Refining a nanobody against the sporulation protein YqfC

The site on YqfC, a sporulation protein from Bacillota, poses a problem of mixed chemistry. Its strands expose greasy side chains and backbone groups in need of hydrogen-bond partners, right beside charged residues and a small polar loop. A binder has to cover the first kind of surface without stranding the polar groups of the second.

The target sequence is: MDLRRGVSEALDLPKEIMLDLPLISLMGREEITIENHKGILTYGEESIRIGTKAGTLCIRGEDLGLKQLTTDVLVITGKVVALEFLT

The starting nanobody is: QVQLQESGGGLVQAGGSLTLSCAVSGLISSIDSLGWFRQAPGKEREFVAAIEVDSGRTYYTDSVKGRFTISRDNAKNTVFLQMNSLKPEDTAVYYCAAWPRPSYRSSGNPNGFGYWGQGTQVTVSS

Co-folded model of the target and the binder:
Amino acid sequence: MDLRRGVSEALDLPKEIMLDLPLISLMGREEITIENHKGILTYGEESIRIGTKAGTLCIRGEDLGLKQLTTDVLVITGKVVALEFLT
Amino acid sequence: QVQLQESGGGLVQAGGSLTLSCAVSGLISSIDSLGWFRQAPGKEREFVAAIEVDSGRTYYTDSVKGRFTISRDNAKNTVFLQMNSLKPEDTAVYYCAAWPRPSYRSSGNPNGFGYWGQGTQVTVSS
Repeated sequence: MDLRRGVSEALDLPKEIMLDLPLISLMGREEITIENHKGILTYGEESIRIGTKAGTLCIRGEDLGLKQLTTDVLVITGKVVALEFLT
Repeated sequence: QVQLQESGGGLVQAGGSLTLSCAVSGLISSIDSLGWFRQAPGKEREFVAAIEVDSGRTYYTDSVKGRFTISRDNAKNTVFLQMNSLKPEDTAVYYCAAWPRPSYRSSGNPNGFGYWGQGTQVTVSS
């Protein structure tokens, strides 16, 4: 019997907090989708910075493009190399 | 394909106002959202404002909230950026941009990227 499962389930975050967090999806190495973003900050072909509740997200890569930009969804394409949250 | 042409840039004193326009032509029904970015010398291109075509929802970078307003005139296929209380920090080349709907990505933009205008210079003197 694994008692750690019970403890993990008891620490679930409230839905409102989890719904406010960024949902980041990578489709292959060519497309990143960010949901629940707080807005794009800067755009360049090698670096894109996005505000989120979890901090500033930096997408690094080559030939980066903004495929879609709405209040709910941001889609970035190109050769994705790294994602990092900046402090 | 979609073409964007900005206009309305110029020199204005700090505290002044300026309205930018972006004429949108081509396959306009393929466009999901429109917006503005700006780039000052030596800086990365910075998001300013955007508007969703269907919902009319708008969003702004923090530094322009309360001072800038993005709007559309559907009849003229034009997006505007009303800039009030301008500061020297707002000096930049302003670019209009448009993003296609997912259902039109192949037919309206063969690369799947957004469309960009050529830019218009805004200079705010102190």

Residues are numbered sequentially along each chain, not by an antibody convention. The structures and all effects on binding are computed predictions, plausible but unmeasured.

At the outset, the nanobody's framework residues Phe37, Phe47 and Trp116 together cover the target's Ile40, Tyr43, Leu66 and Leu69. Its CDR2 meets the target loop from Thr70 to Asp72, while CDR3 lies along the strand from Leu66 to Leu69. Each step alters the nanobody and is compared with the best design so far.

The first step is Glu52Tyr + Pro102Leu, and the modelled interface deteriorates sharply. Glu52, in CDR2, originally rests against the target's Thr70 and Thr71 and hydrogen-bonds to Thr71, including its backbone. Pro102, in CDR3, only grazes the target's Gln68. The variant has no reliable placement, and although Glu52 has more contacts to lose, the two changes cannot be separated.

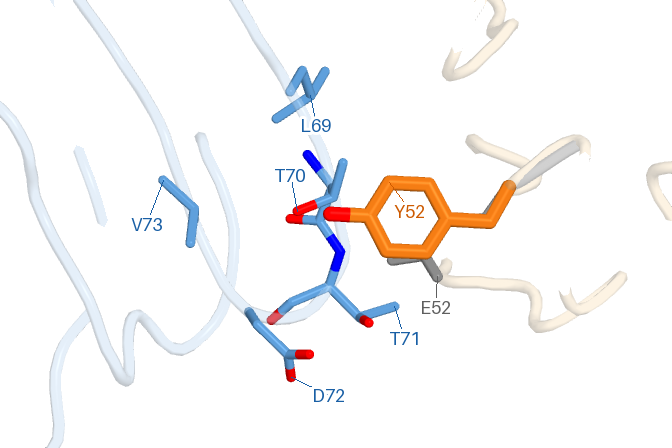
Glu52Tyr is laid onto the earlier design's pose near target Thr70, Thr71 and Asp72, with the old side chain gray, the new one orange and target residues blue. Here and below, any dashes link polar atoms that lie close in one sampled model; the text counts only contacts that most of the models share.

With Ser29Phe + Phe113Gly, the modelled interface improves greatly. Position 29, in CDR1, makes no lasting target contact in either form. In CDR3, Phe113 lies against the target's Gly65 and Thr77, whereas glycine just brushes Leu66 and Lys67. Removing the ring may let the loop settle better, but an indirect effect of Phe29 is also possible. Both changes are carried forward.

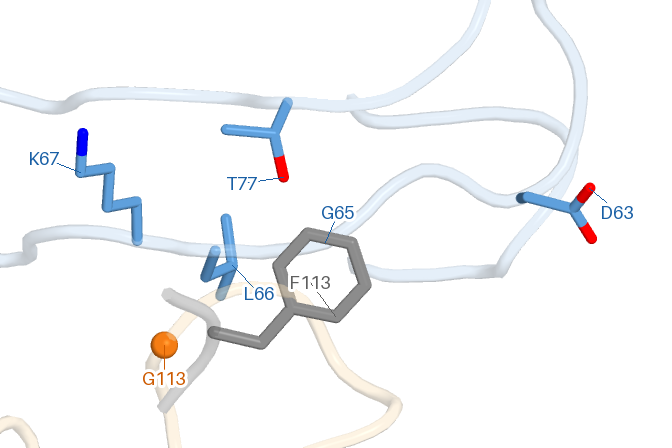
Phe113Gly is shown with target Gly65, Leu66, Lys67 and Thr77.

Glu52Ser makes the modelled interface much worse, leaving no dependable pose. Serine can hydrogen-bond, but it is uncharged and probably too short to reach the target's Thr71 as glutamate does.

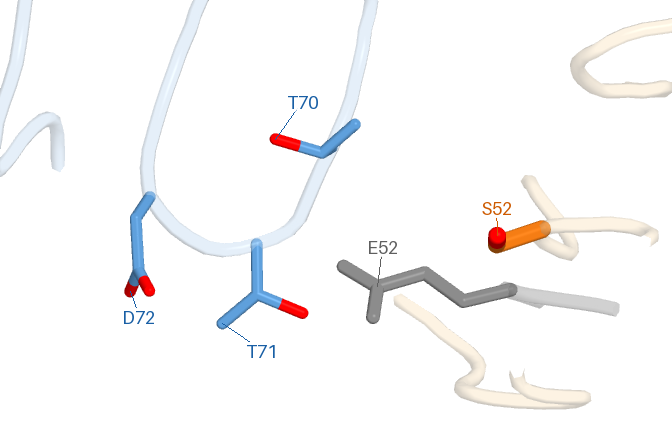
Glu52Ser is shown beside target Thr70, Thr71 and Asp72.

Under Glu52Asn the modelled interface also deteriorates severely, and the placement is again uncertain. Asparagine is longer than serine, yet its neutral amide apparently cannot replace the carboxylate at the target's Thr71. Glu52 stays.

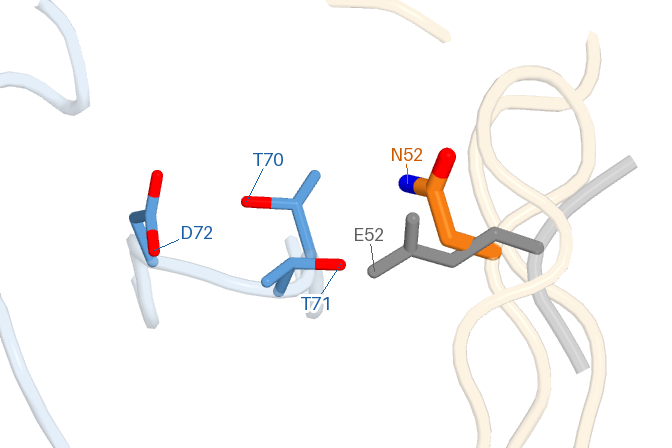
Glu52Asn is shown near target Thr70, Thr71 and Asp72.

Tyr59Phe, in CDR2, improves the modelled interface and is kept. In the best design so far, the tyrosine lies against the target's Thr70 and Thr71, without the hydrogen bond to the Thr70 backbone that it had at the start. Phenylalanine holds both contacts and also reaches Leu69, although the nanobody's Trp99 loses touch with target Gln68. Shedding the hydroxyl may let the ring sit more comfortably against the leucine.

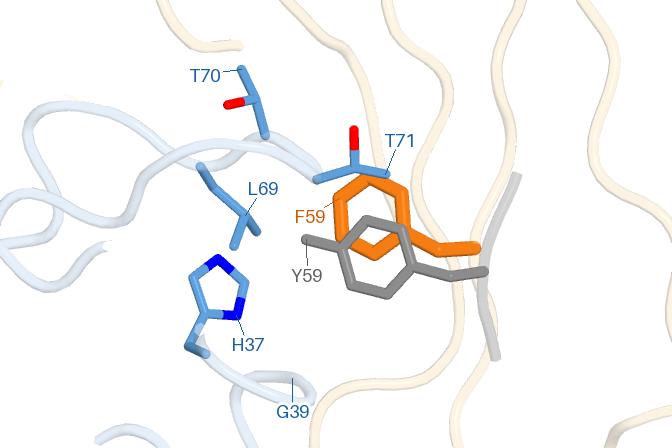
Tyr59Phe is shown with target Leu69, Thr70 and Thr71.

Next comes Asp32Leu + Pro102Ile, with a large deterioration of the modelled interface. Beforehand, Asp32 in CDR1 skims the target's Gln68 and Thr70, and Pro102 leans on Gln68; afterwards no pose can be trusted. Greasy side chains may suit this polar patch poorly, or CDR3 may need the proline's stiffness.

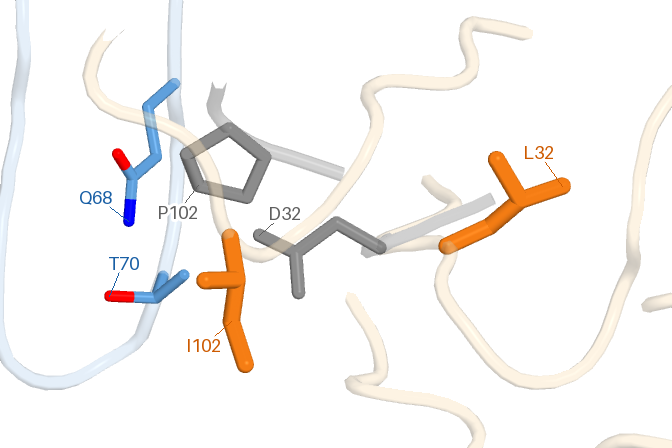
Asp32Leu and Pro102Ile are shown with target Gln68 and Thr70.

Ser33Lys degrades the modelled interface heavily. The small CDR1 serine hydrogen-bonds to the backbone of the target's Leu69, while the lysine variant finds no convincing position. A long, charged side chain probably has no room so close to the target's main chain.

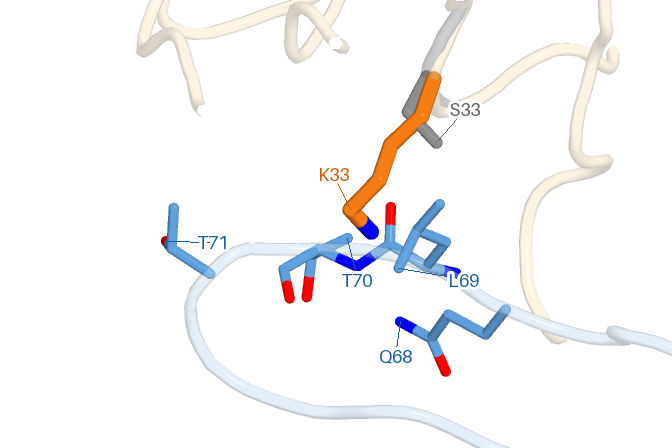
Ser33Lys is laid onto the earlier design's pose near target Gln68, Leu69 and Thr70.

When Arg105Trp is made in CDR3, the modelled interface improves. The arginine makes only glancing contact with the target's Lys67, a residue of like charge. Tryptophan settles against both Lys67 and Gln68, and the nanobody's Trp99 gains a contact with Lys67 too. A broad, neutral ring plausibly suits the methylene groups of these long side chains. The change is carried forward.

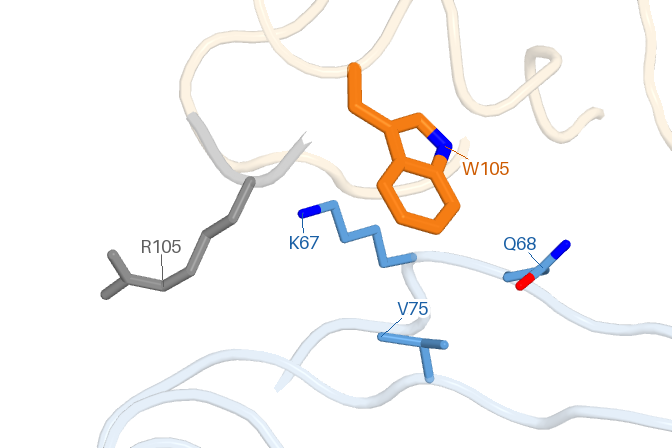
Arg105Trp is shown near target Lys67, Gln68 and Val75, with the old binder laid onto the new pose.

Arg57Gln + Phe59Leu leaves the modelled interface worse. Arg57, in CDR2, lies against the target's Thr71, hydrogen-bonds to it and forms a salt bridge with Asp72; glutamine retains only the hydrogen bond. Leu59 gives up the target's Leu69, Thr70 and Thr71 and meets Gly39 instead. Either change could be responsible.

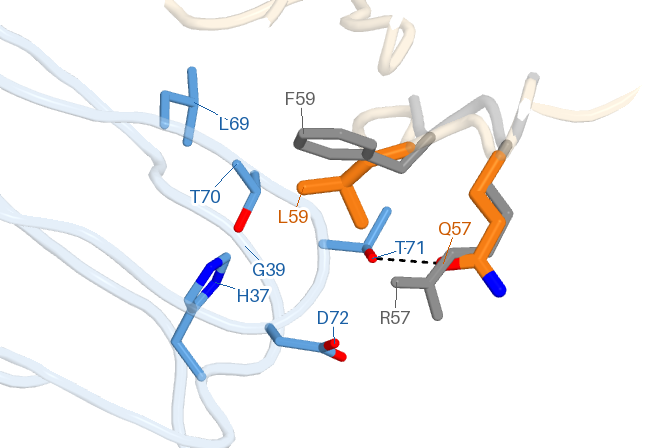
Arg57Gln and Phe59Leu are shown with target Gly39, Leu69, Thr71 and Asp72.

After Ser33Arg + Arg57Pro, the modelled interface deteriorates drastically, with no reliable pose. The pair removes the serine that bonds to the target's Leu69 backbone and the arginine that engages Thr71 and Asp72. Crowding at position 33 would echo the lysine result, though proline could also distort CDR2.

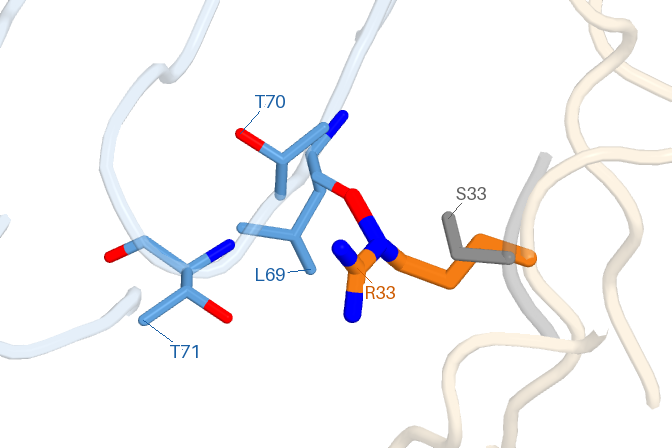
Ser33Arg is shown beside target Leu69, Thr70 and Thr71.

Trp99Val + Gly113Lys also brings a steep decline in the modelled interface. Trp99, in CDR3, spans the target's Leu66 to Leu69 and hydrogen-bonds to the Leu66 backbone; valine loses that bond and the Leu69 contact. Lys113 reaches the target's Gly65 and forms a salt bridge with Asp63. Elsewhere, the nanobody's Asp32 loses a hydrogen bond to Gln68, Glu52 its packing against Thr71, and Trp105 its contact with Lys67. Whichever change drives this loosening, the new salt bridge does not make up for it.

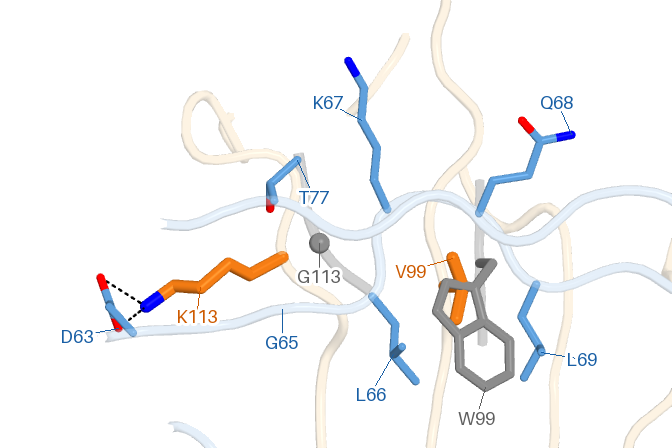
Trp99Val and Gly113Lys are shown with target Asp63, Gly65, Leu66 and Leu69.

Arg57Thr leaves the modelled interface essentially unchanged. Threonine hardly reaches the target's Thr71, and both the hydrogen bond and the salt bridge to Asp72 disappear. These interactions seem to be worth little overall, perhaps because water competes for them. That points tentatively to Leu59 in the earlier Arg57Gln + Phe59Leu pair. Arg57 is retained.

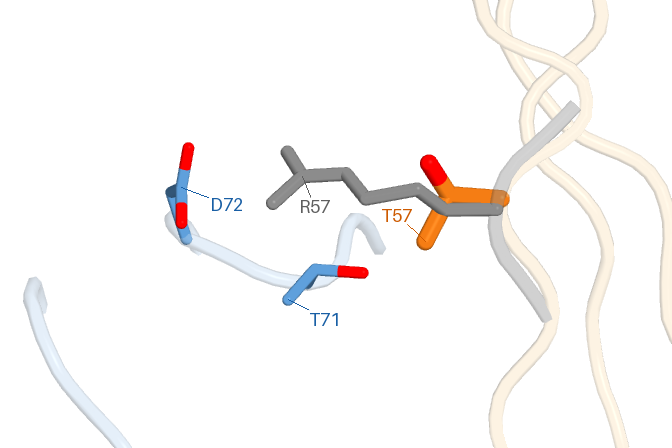
Arg57Thr is shown with target Thr71 and Asp72.

With Phe59Tyr + Trp105Tyr, the modelled interface deteriorates markedly. Tyr59 keeps the target's Thr70 and Thr71 but loses Leu69, and Tyr105 has no persistent contact where tryptophan covered Lys67 and Gln68. The nanobody's Asp32 also loses its bond to Gln68, and Trp99 its contact with Lys67. Tyr59 has already fared worse than phenylalanine, but each change's share here is unknown.

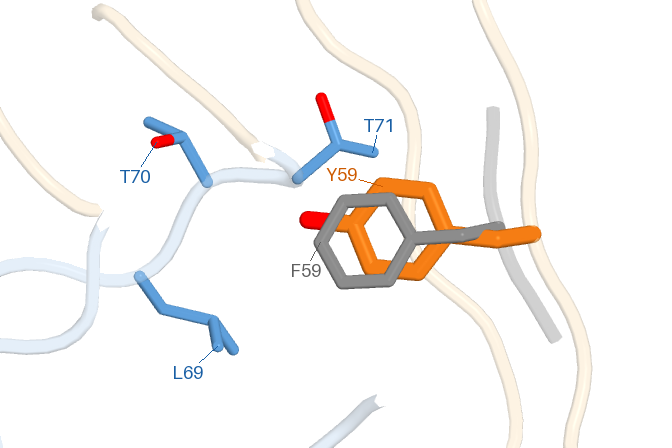
Phe59Tyr is shown with target Leu69, Thr70 and Thr71.

Trp105Asp worsens the modelled interface. An acid might be expected to pair with the target's Lys67, but aspartate forms no stable contact, and the nanobody's Trp99 loses Lys67 as well. Reach and surface area appear to count for more here than opposite charge.

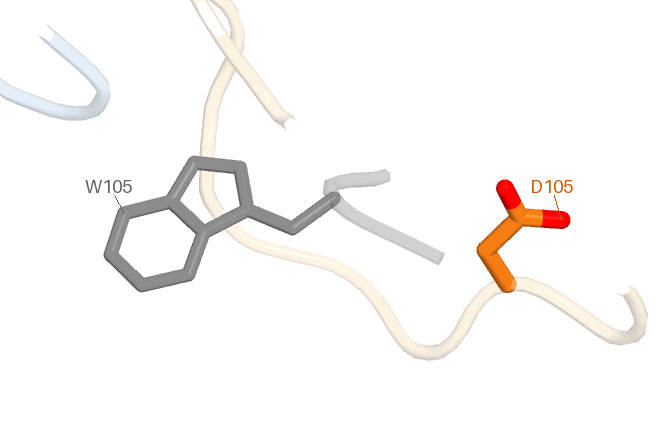
Trp105Asp is shown with the old binder laid onto the new pose and no target residue close enough to draw.

From Ala50Ser, in CDR2, comes a large deterioration of the modelled interface. Alanine lightly touches the target's Leu69; serine does not, and the nanobody's Phe59 loses Leu69 and Thr70. A hydroxyl here may disturb the nonpolar packing around the leucine.

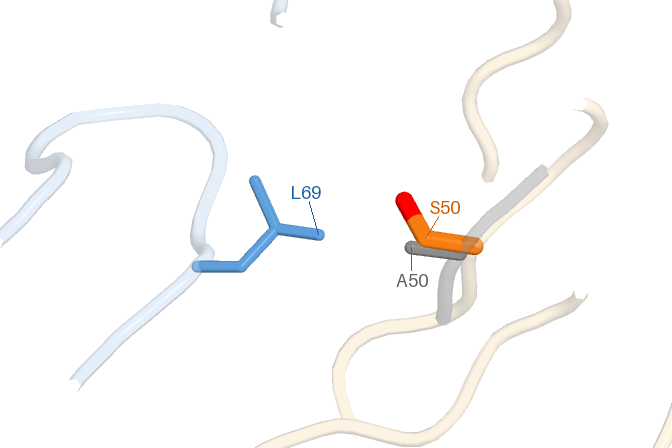
Ala50Ser is shown beside target Leu69.

Glu52Arg sends the modelled interface sharply downhill, again without a credible pose. Arginine has ample length, but it is bulkier, oppositely charged and a hydrogen-bond donor. Together with the other replacements, this suggests that the target's Thr70 and Thr71 favor a carboxylate with glutamate's reach.

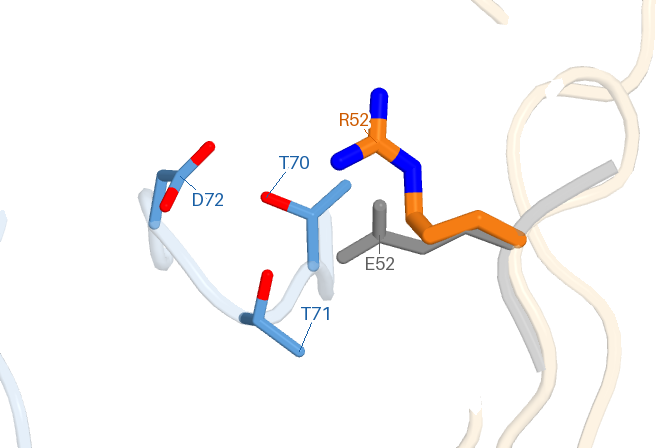
Glu52Arg is laid onto the earlier design's pose near target Thr70, Thr71 and Asp72.

Phe59Pro makes no appreciable difference to the modelled interface. Proline keeps only the target's Thr71, giving up Leu69 and Thr70, so the ring's contacts are apparently not indispensable. Phe59 stays.

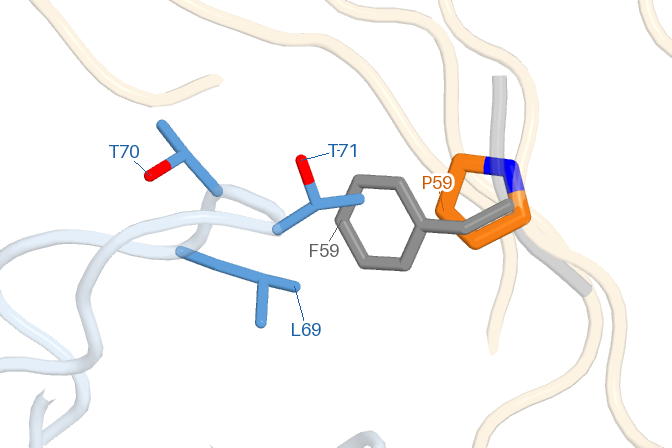
Phe59Pro is shown with target Leu69, Thr70 and Thr71.

Under Phe59Val, the modelled interface deteriorates greatly. Valine, like proline, touches only the target's Thr71, so the contacts do not explain why the two fare so differently.

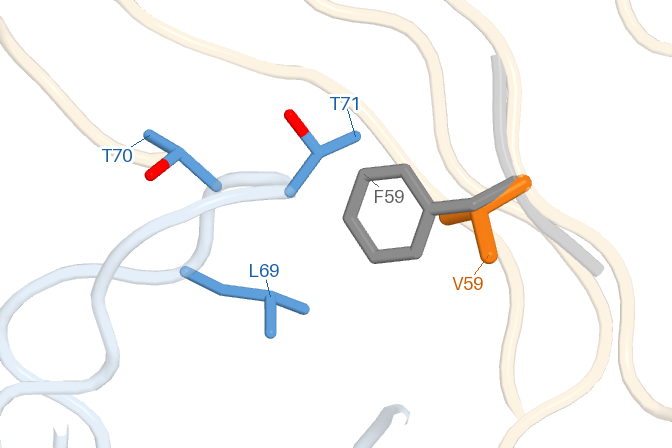
Phe59Val is shown near target Leu69, Thr70 and Thr71.

The best design overall carries Ser29Phe + Tyr59Phe + Arg105Trp + Phe113Gly. Its modelled interface is confidently placed and greatly improved over the start.

Its sequence is: QVQLQESGGGLVQAGGSLTLSCAVSGLIFSIDSLGWFRQAPGKEREFVAAIEVDSGRTFYTDSVKGRFTISRDNAKNTVFLQMNSLKPEDTAVYYCAAWPRPSYWSSGNPNGGGYWGQGTQVTVSS

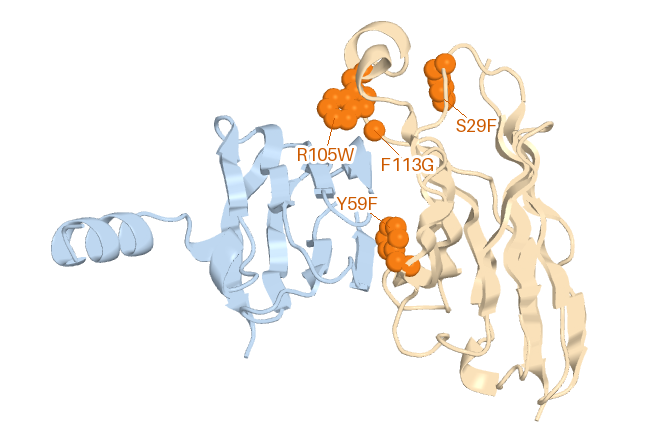
The whole final complex is shown with the target pale blue, the binder pale orange and the side chains that differ from the start as orange spheres.

The predictions favor a binder that covers the target's hydrophobic patch with aromatic rings and satisfies the backbone beside it. In the nanobody, Phe37, Phe47 and Trp116 supply that cover, while Arg45, Phe47 and Gly114 pair backbone to backbone with the target's Tyr43, Leu41 and Leu66. None of these was varied.

Among the binder positions tested, the predictions favor glutamate at 52 for the target's Thr71, and small side chains near Leu69: serine at 33 and nonpolar alanine at 50. Tryptophan suits 105, over the target's Lys67 and Gln68. Phenylalanine suits 59, where proline is tolerated but valine and tyrosine do worse. Trp99, Gly113, Phe29, Asp32 and Pro102 belong to the favored design, though each was changed only in a pair.

The predictions argue against replacing Glu52, putting a long basic residue at 33 or adding a hydroxyl at 50. They also give little reason to chase salt bridges, since the one to the target's Asp72 can go at no evident cost and the one to Asp63 does not rescue its variant.